Interviewer: The target is DNA polymerase V, possibly just one domain of it: MPRRYEIHIAFRDSIKIAANGRRTVATVDFVAALSKYNHEFTLAEANCWIENYQHSFRDISTEEGERRTFRLYNPNNGGF

The starting nanobody, numbered sequentially like the target: QVQLVESGGGLVQAGGSLRLSCAASGFTSSDLRFRWYRQAPGKEREWVAAISSRTGYTYYADSVKGRFTISRDNAKNTVYLQMNSLKPEDTAVYYCNVISFDEDDDSEEYWGQGTQVTVSA

The two are predicted to dock like this:
Amino acid sequence: MPRRYEIHIAFRDSIKIAANGRRTVATVDFVAALSKYNHEFTLAEANCWIENYQHSFRDISTEEGERRTFRLYNPNNGGF
Amino acid sequence: QVQLVESGGGLVQAGGSLRLSCAASGFTSSDLRFRWYRQAPGKEREWVAAISSRTGYTYYADSVKGRFTISRDNAKNTVYLQMNSLKPEDTAVYYCNVISFDEDDDSEEYWGQGTQVTVSA
């Protein structure tokens, strides 16, 4: 079985923190981190994984194409 | 205020088709991430499909790839799940889920009430 927790670790490893404290992930960096764990994702597959598993990361990209940038938003868990 | 209204569930024979709808209203953000989940009796809720409002990318669980298609009508803020080649294993309550993002860097998750899909052998 593939080790799915390695994918989550690679995602966390790819998070960058801007000077204003906001957390972002560039898909190219996520793919590079995944490769270090022998997970060979395409950009499209990595984008799909982020959309499915990282619910509070919003696509903030200004460019078209598969090279995306996602930013962490604060989840509001009190609405449940 | 905020509402998610699901429709289109029902009883269908194996091999048949259904189309589910999720109409979203009352949201102030236009950046909504729509997803479909399902829950069969005695099982955990599982993700089925998603569509991103910004990229237009569509995403599917392996168990439904090639049979289900998610699509979106941006003018109506409505998302559809076209379910073809239905199997008894697809029997579940199907839930619409929305993540909204606001200008204060907050996100919020919303769930619909669910619509039953029953596929008879």

Designer: All structures and binding effects here are computed, not measured.

Interviewer: Is D105->E, in the binder's CDR3, expected to increase affinity?

Designer: Yes, an increase is expected. Glutamate keeps aspartate's salt bridges to target R22 and R71 and its backbone hydrogen bond with N74. It also packs against target Y73, probably thanks to its extra methylene. This candidate becomes the template, the design that further substitutions build on.

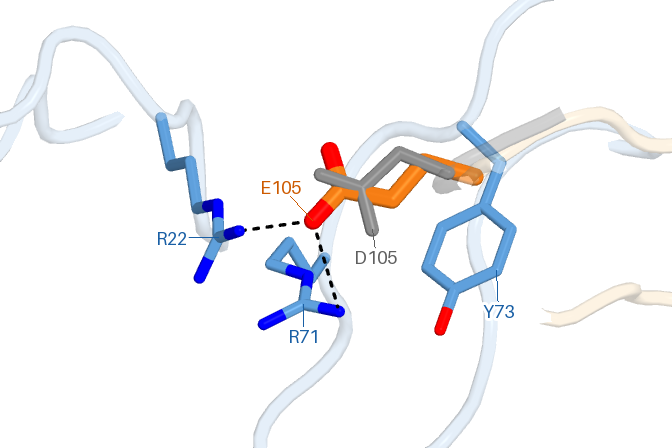
D105->E beside target R22, R71 and Y73, with the old side chain gray, the new one orange and the target blue. The close-ups each come from a single predicted structure, whose polar contacts are dashed; the text goes by what most predictions agree on, which may be fewer bonds.

Interviewer: Is predicted binding lower or higher after T55->N in CDR2 and E109->D in CDR3?

Designer: Essentially the same. Either residue at 55 only grazes target D59 and R68, and either acid at 109 only brushes target H55. These look like peripheral positions, and the template stays.

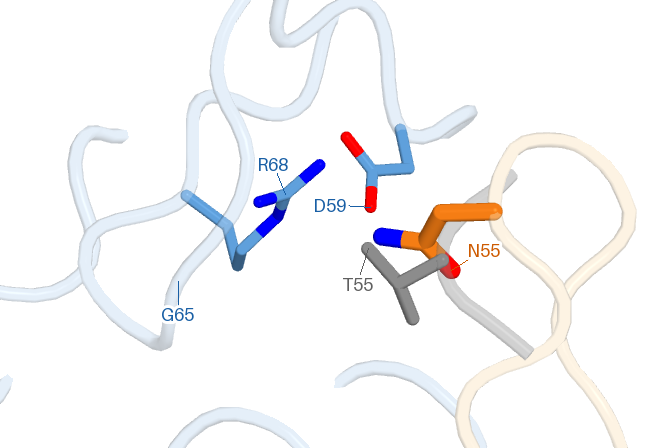
T55->N with target D59, G65 and R68.

Interviewer: Are F101->Y, D106->T, S107->Y and E108->G, all in CDR3, expected to enhance or reduce affinity?

Designer: To enhance it greatly. Y101 still packs on target R58 and Y73 and adds a hydrogen bond to the H55 backbone. Y107 gives up serine's hydrogen bond to target S56 but lies against H55, S56, Y73, N74 and P75, keeping the backbone pairing with N74 and N76. T106 now rests on target N76, while G108 largely lets go of it. The broader packing plausibly helps, though no single substitution can take the credit. All four enter the template.

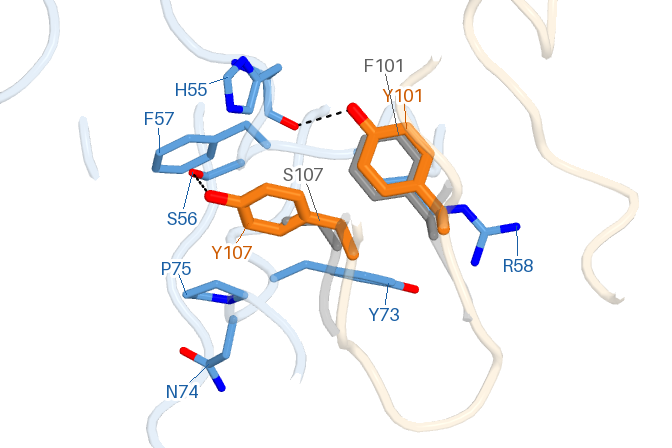
S107->Y and F101->Y with target H55, S56, R58, Y73 and P75.

Interviewer: Compare D31->Y, in CDR1, with the template: which is predicted to bind more tightly?

Designer: They look equivalent. Tyrosine loses the salt bridge to target R58 but still packs against it, so that charge pair seems replaceable. The template keeps D31.

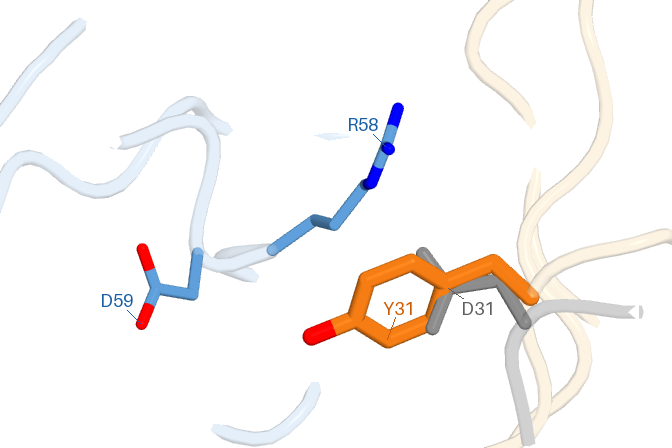
D31->Y with target R58 and D59.

Interviewer: Is E105->D with Y107->P likely to harm binding?

Designer: Yes, it is predicted to be very harmful. The shorter acid loses its salt bridge to target R71, and proline merely grazes S56. Backbone bonds to target N74 and N76 vanish, consistent with proline's restricted backbone and missing amide hydrogen. Neither substitution is kept.

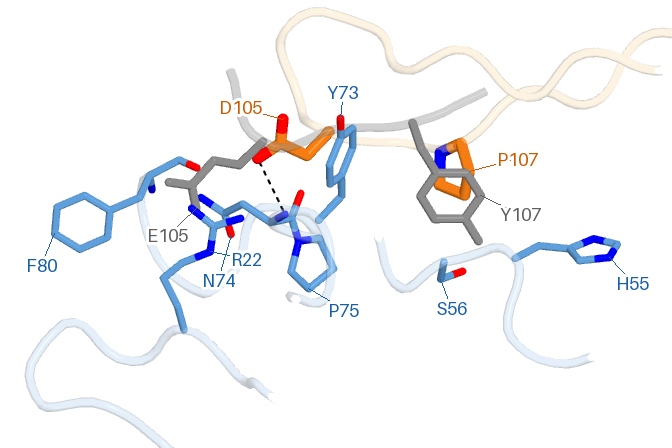
Y107->P and E105->D with target R22, S56, Y73 and N74.

Interviewer: What do Y101->F and Y107->F do to the modelled strength of the complex?

Designer: Nothing notable. F107 reproduces tyrosine's contacts. F101 loses the hydrogen bond to the target's H55 backbone but packs on F57 as well as R58 and Y73. The rings apparently matter more than their hydroxyls. The template retains its tyrosines.

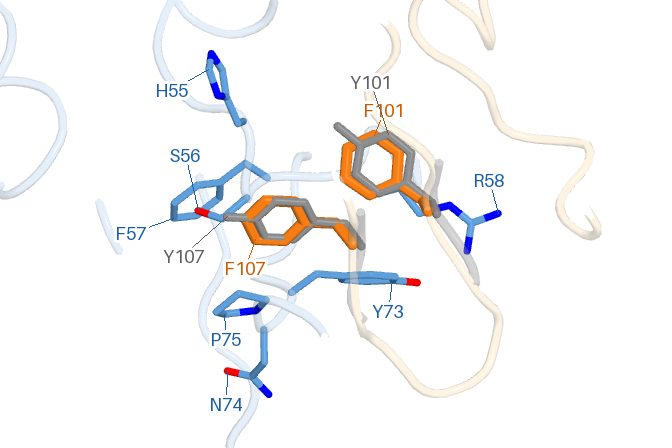
Y107->F and Y101->F with target H55, F57, R58 and Y73.

Interviewer: Should we expect T106->Q with Y107->S to raise affinity?

Designer: No, a decrease is expected. Serine keeps the backbone pairing and hydrogen-bonds to target S56, but the ring's broad packing is gone. Q106 only skims the target where threonine rested on N76, and binder R35 loses its hydrogen bond to target H55. Lost packing may explain the drop, and the pair is discarded.

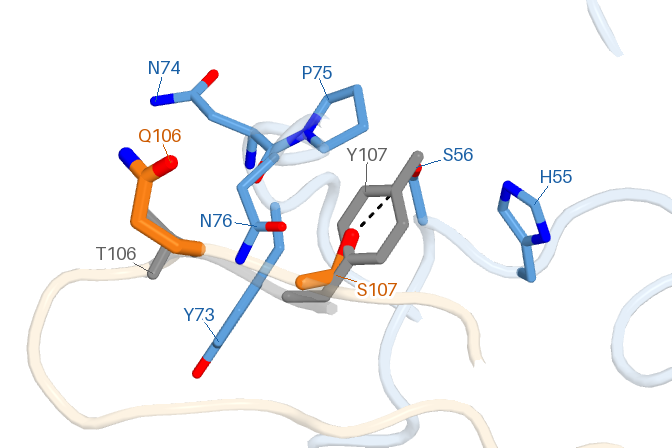
Y107->S and T106->Q with target H55, S56, Y73 and N76.

Interviewer: Does predicted binding go up or down with R33->N in CDR1?

Designer: Down. Arginine packs on target E51, forms a salt bridge with it and hydrogen-bonds to the E51 and F57 backbones. Asparagine manages only a hydrogen bond to E51, presumably because it is short and uncharged. R33 stays.

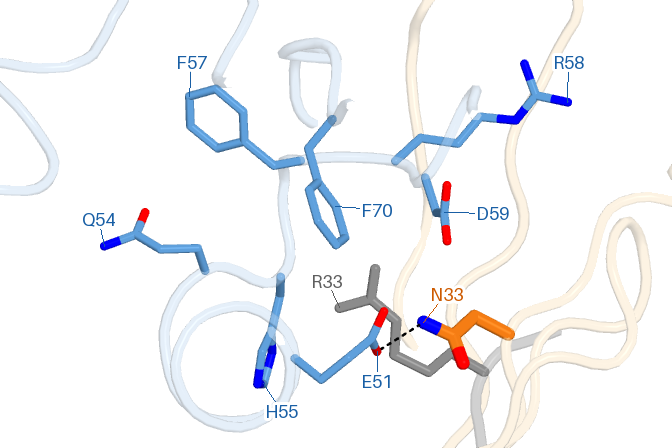
R33->N with target E51, H55 and F57.

Interviewer: Is Y101->M expected to be enhancing or reducing?

Designer: Strongly reducing. Methionine still packs on target R58 and Y73 but cannot bond to the H55 backbone. Phenylalanine lacked that bond too, so the missing ring is the likelier cause. Binder D31, R33 and R54 also lose contacts, suggesting that a flat, rigid side chain here helps seat the other loops. Y101 remains.

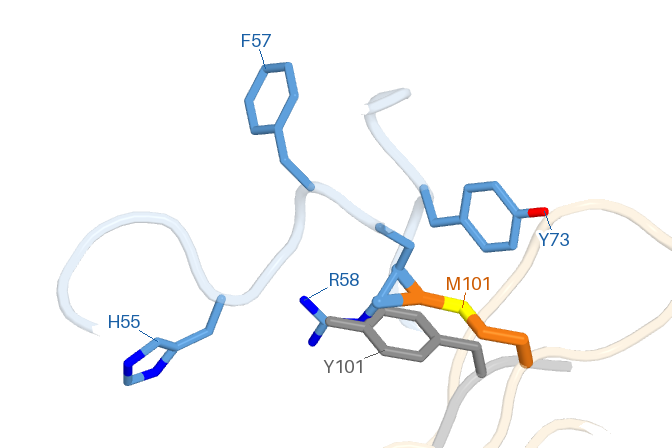
Y101->M with target H55, R58 and Y73.

Interviewer: Which should bind more tightly in the model, the Y107->G candidate or the template?

Designer: The template, by a wide margin. Glycine removes the side chain that covered the target around H55 and Y73, and may make the loop floppier. No reliable binding arrangement emerges for this candidate, so its contacts can't be described, and it is set aside.

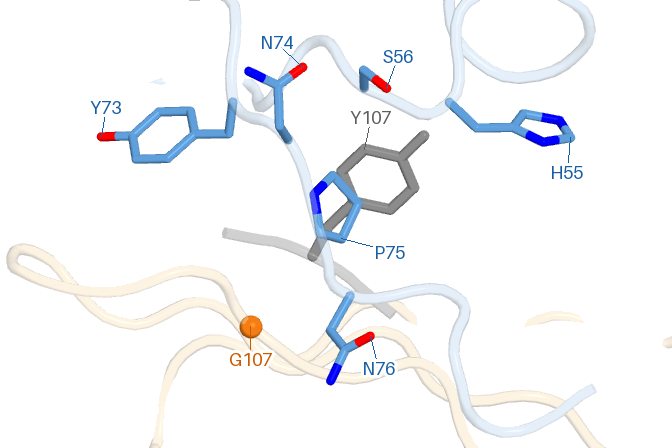
Y107->G with target H55, S56, Y73 and P75.

Interviewer: Are Y59->I in CDR2 and G108->H likely to hurt?

Designer: Yes, harm is predicted. Y59 lies against N47 and C48 on a target helix, whereas isoleucine reaches only C48. H108 gains packing on target N76, yet the pair loses overall. Poorer coverage of the helix is one possible reason. The template is unchanged.

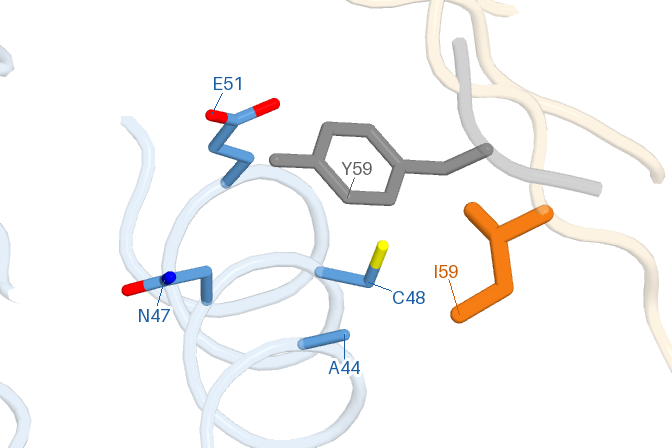
Y59->I with target N47, C48 and E51.

Interviewer: What do R33->K, E105->D, T106->D and Y107->S do to the complex?

Designer: They are predicted to weaken it severely. K33 keeps the salt bridge to target E51 but not arginine's packing or bonds to the backbone. D105 keeps its salt bridges but stops packing on target R22 and Y73, D106 slips off N76, and S107 lacks the ring's coverage. Preserving charge pairs appears insufficient, and none is adopted.

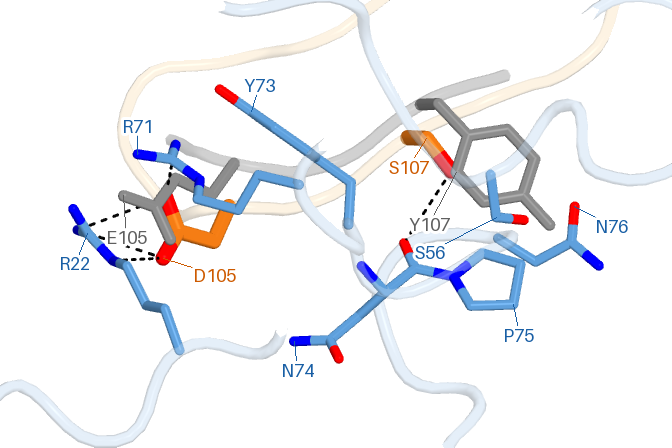
Y107->S and E105->D with target R22, R71, Y73 and N74.

Interviewer: Is an affinity gain expected from Y59->W, Y101->W, D102->N and Y107->K?

Designer: No, a loss is expected. W59 trades target N47 for E51. W101 packs more widely but drops the bond to the target's H55 backbone. K107 retains the backbone pairing without packing on target H55 or N74, and position 102 stays marginal. The contacts don't single out a culprit, and the template stands.

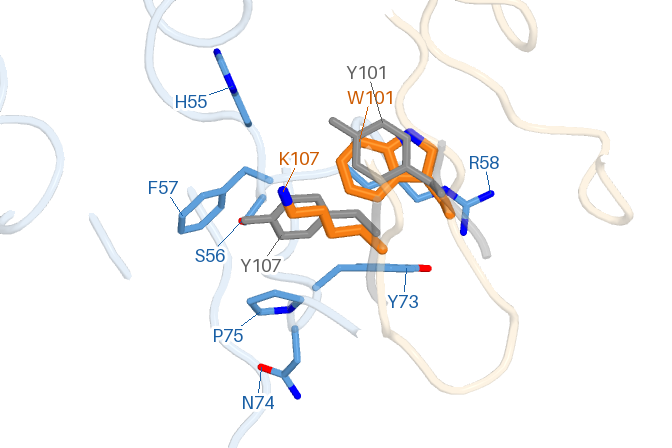
Y107->K and Y101->W with target H55, S56, R58 and Y73.

Interviewer: Is computed binding lower or higher after R35->G in CDR1 and Y101->H?

Designer: Lower. H101 preserves tyrosine's contacts, while G35 gives up arginine's hydrogen bonds to target H55 and the N52 backbone. Binder Y37 and E109 pick up H55 instead. Losing arginine could be the cost, but so could the smaller, more polar ring. Neither carries forward.

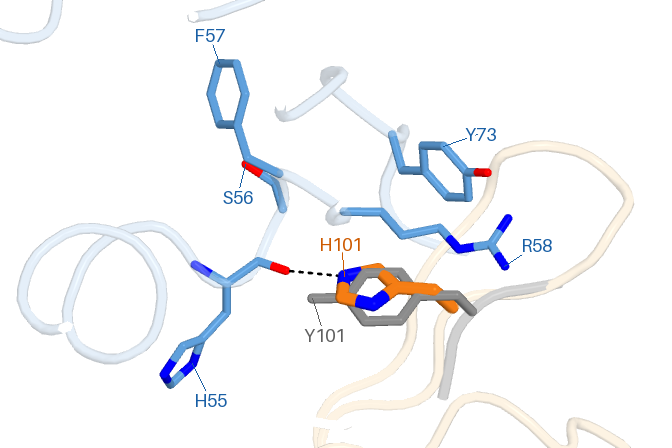
Y101->H with target H55, R58 and Y73.

Interviewer: Would you expect E105->D with Y107->A to enhance or reduce affinity?

Designer: To reduce it sharply. D105 keeps most of glutamate's contacts, but alanine hardly reaches the target and the backbone bonds from 107 to N74 and N76 disappear. Alanine can make such bonds, so the side chain at 107 may help position the loop. The template holds.

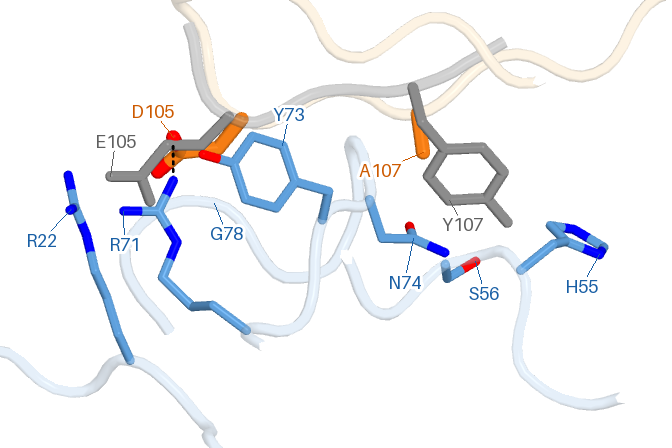
Y107->A and E105->D with target R22, R71, Y73 and N74.

Interviewer: Compare the template with a candidate carrying Y57->L in CDR2 and Y107->N: which is predicted to bind more tightly?

Designer: The candidate. L57 packs on target R68, where tyrosine touched G65. N107 exchanges the ring's packing for hydrogen bonds to target S56 and the Y73 backbone, and keeps the backbone pairing with N74, though not N76. Binder R54 gains a salt bridge to target D59, while R33 and R35 lose some hydrogen bonding. A well-placed amide can apparently stand in for the ring, though the gain could come from either substitution. Both join the template.

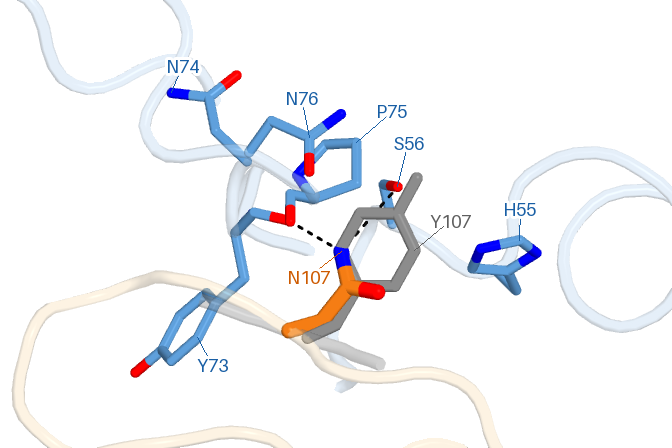
Y107->N with target S56, Y73 and N74.

Interviewer: Are L57->F, E105->D, T106->G and N107->A likely to be harmful?

Designer: Yes, very harmful by the prediction. F57 on the binder shifts from target R68 to G65, and D105 loses the salt bridge to R22. A107 pairs with the target backbone but lacks asparagine's bonds to S56 and Y73. Position 106 was only lightly engaged anyway. The losses probably add up, and all four are dropped.

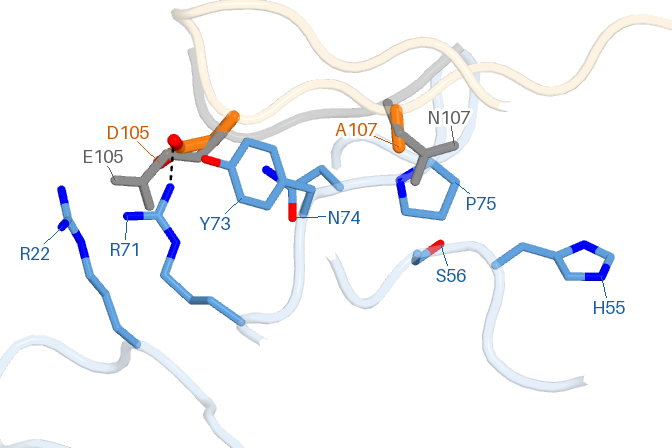
E105->D and N107->A with target R22, S56, R71 and Y73.

Interviewer: What do D102->F, E105->D, N107->V and G108->P do to the predicted complex?

Designer: They weaken it greatly. V107 packs on target Y73 but loses all of asparagine's hydrogen bonds, and D105 again misses R22. F102 and P108 add no real contact, and binder R33 loses its bond to the target's F57 backbone. Valine's branching and the neighbouring proline may misalign the loop. The template stays.

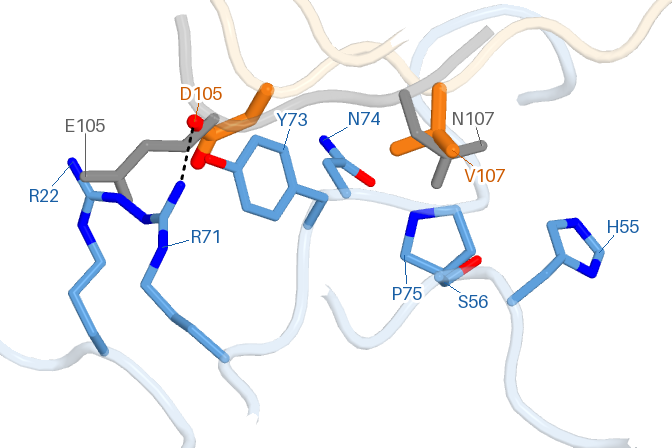
E105->D and N107->V with target R22, S56, Y73 and N74.

Interviewer: Which design comes out best overall?

Designer: The one carrying Y57->L, F101->Y, D105->E, D106->T, S107->N and E108->G. It has a confidently modelled interface and is predicted to bind far better than the start.

Its sequence: QVQLVESGGGLVQAGGSLRLSCAASGFTSSDLRFRWYRQAPGKEREWVAAISSRTGLTYYADSVKGRFTISRDNAKNTVYLQMNSLKPEDTAVYYCNVISYDEDETNGEYWGQGTQVTVSA

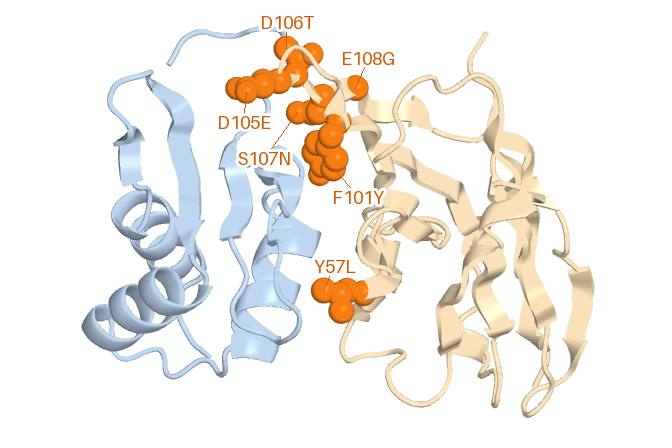
The final complex, with the target pale blue, the binder pale orange and the side chains that differ from the start as orange spheres.

Interviewer: What does this target want from a binder?

Designer: The predictions favor a CDR3 that pairs its backbone with target N74. Binder position 101 suits tyrosine or phenylalanine against target R58 and Y73. At 105, glutamate is preferred to aspartate, bridging target R22 and R71 while packing on Y73. Position 107 suits either an aromatic ring or, at least alongside L57, an asparagine bonded to target S56 and the Y73 backbone.

Elsewhere, they favor arginine at 33 against target E51 and, less certainly, R35 near target H55, L57 on target R68 and Y59 along the helix. Binder positions 31, 55 and 109 tolerated the changes tried.

The clearest things to avoid are asparagine at 33, methionine at 101 and glycine at 107. Proline, alanine, serine, valine and lysine at 107 also appear in candidates predicted to be weaker, though always with other substitutions.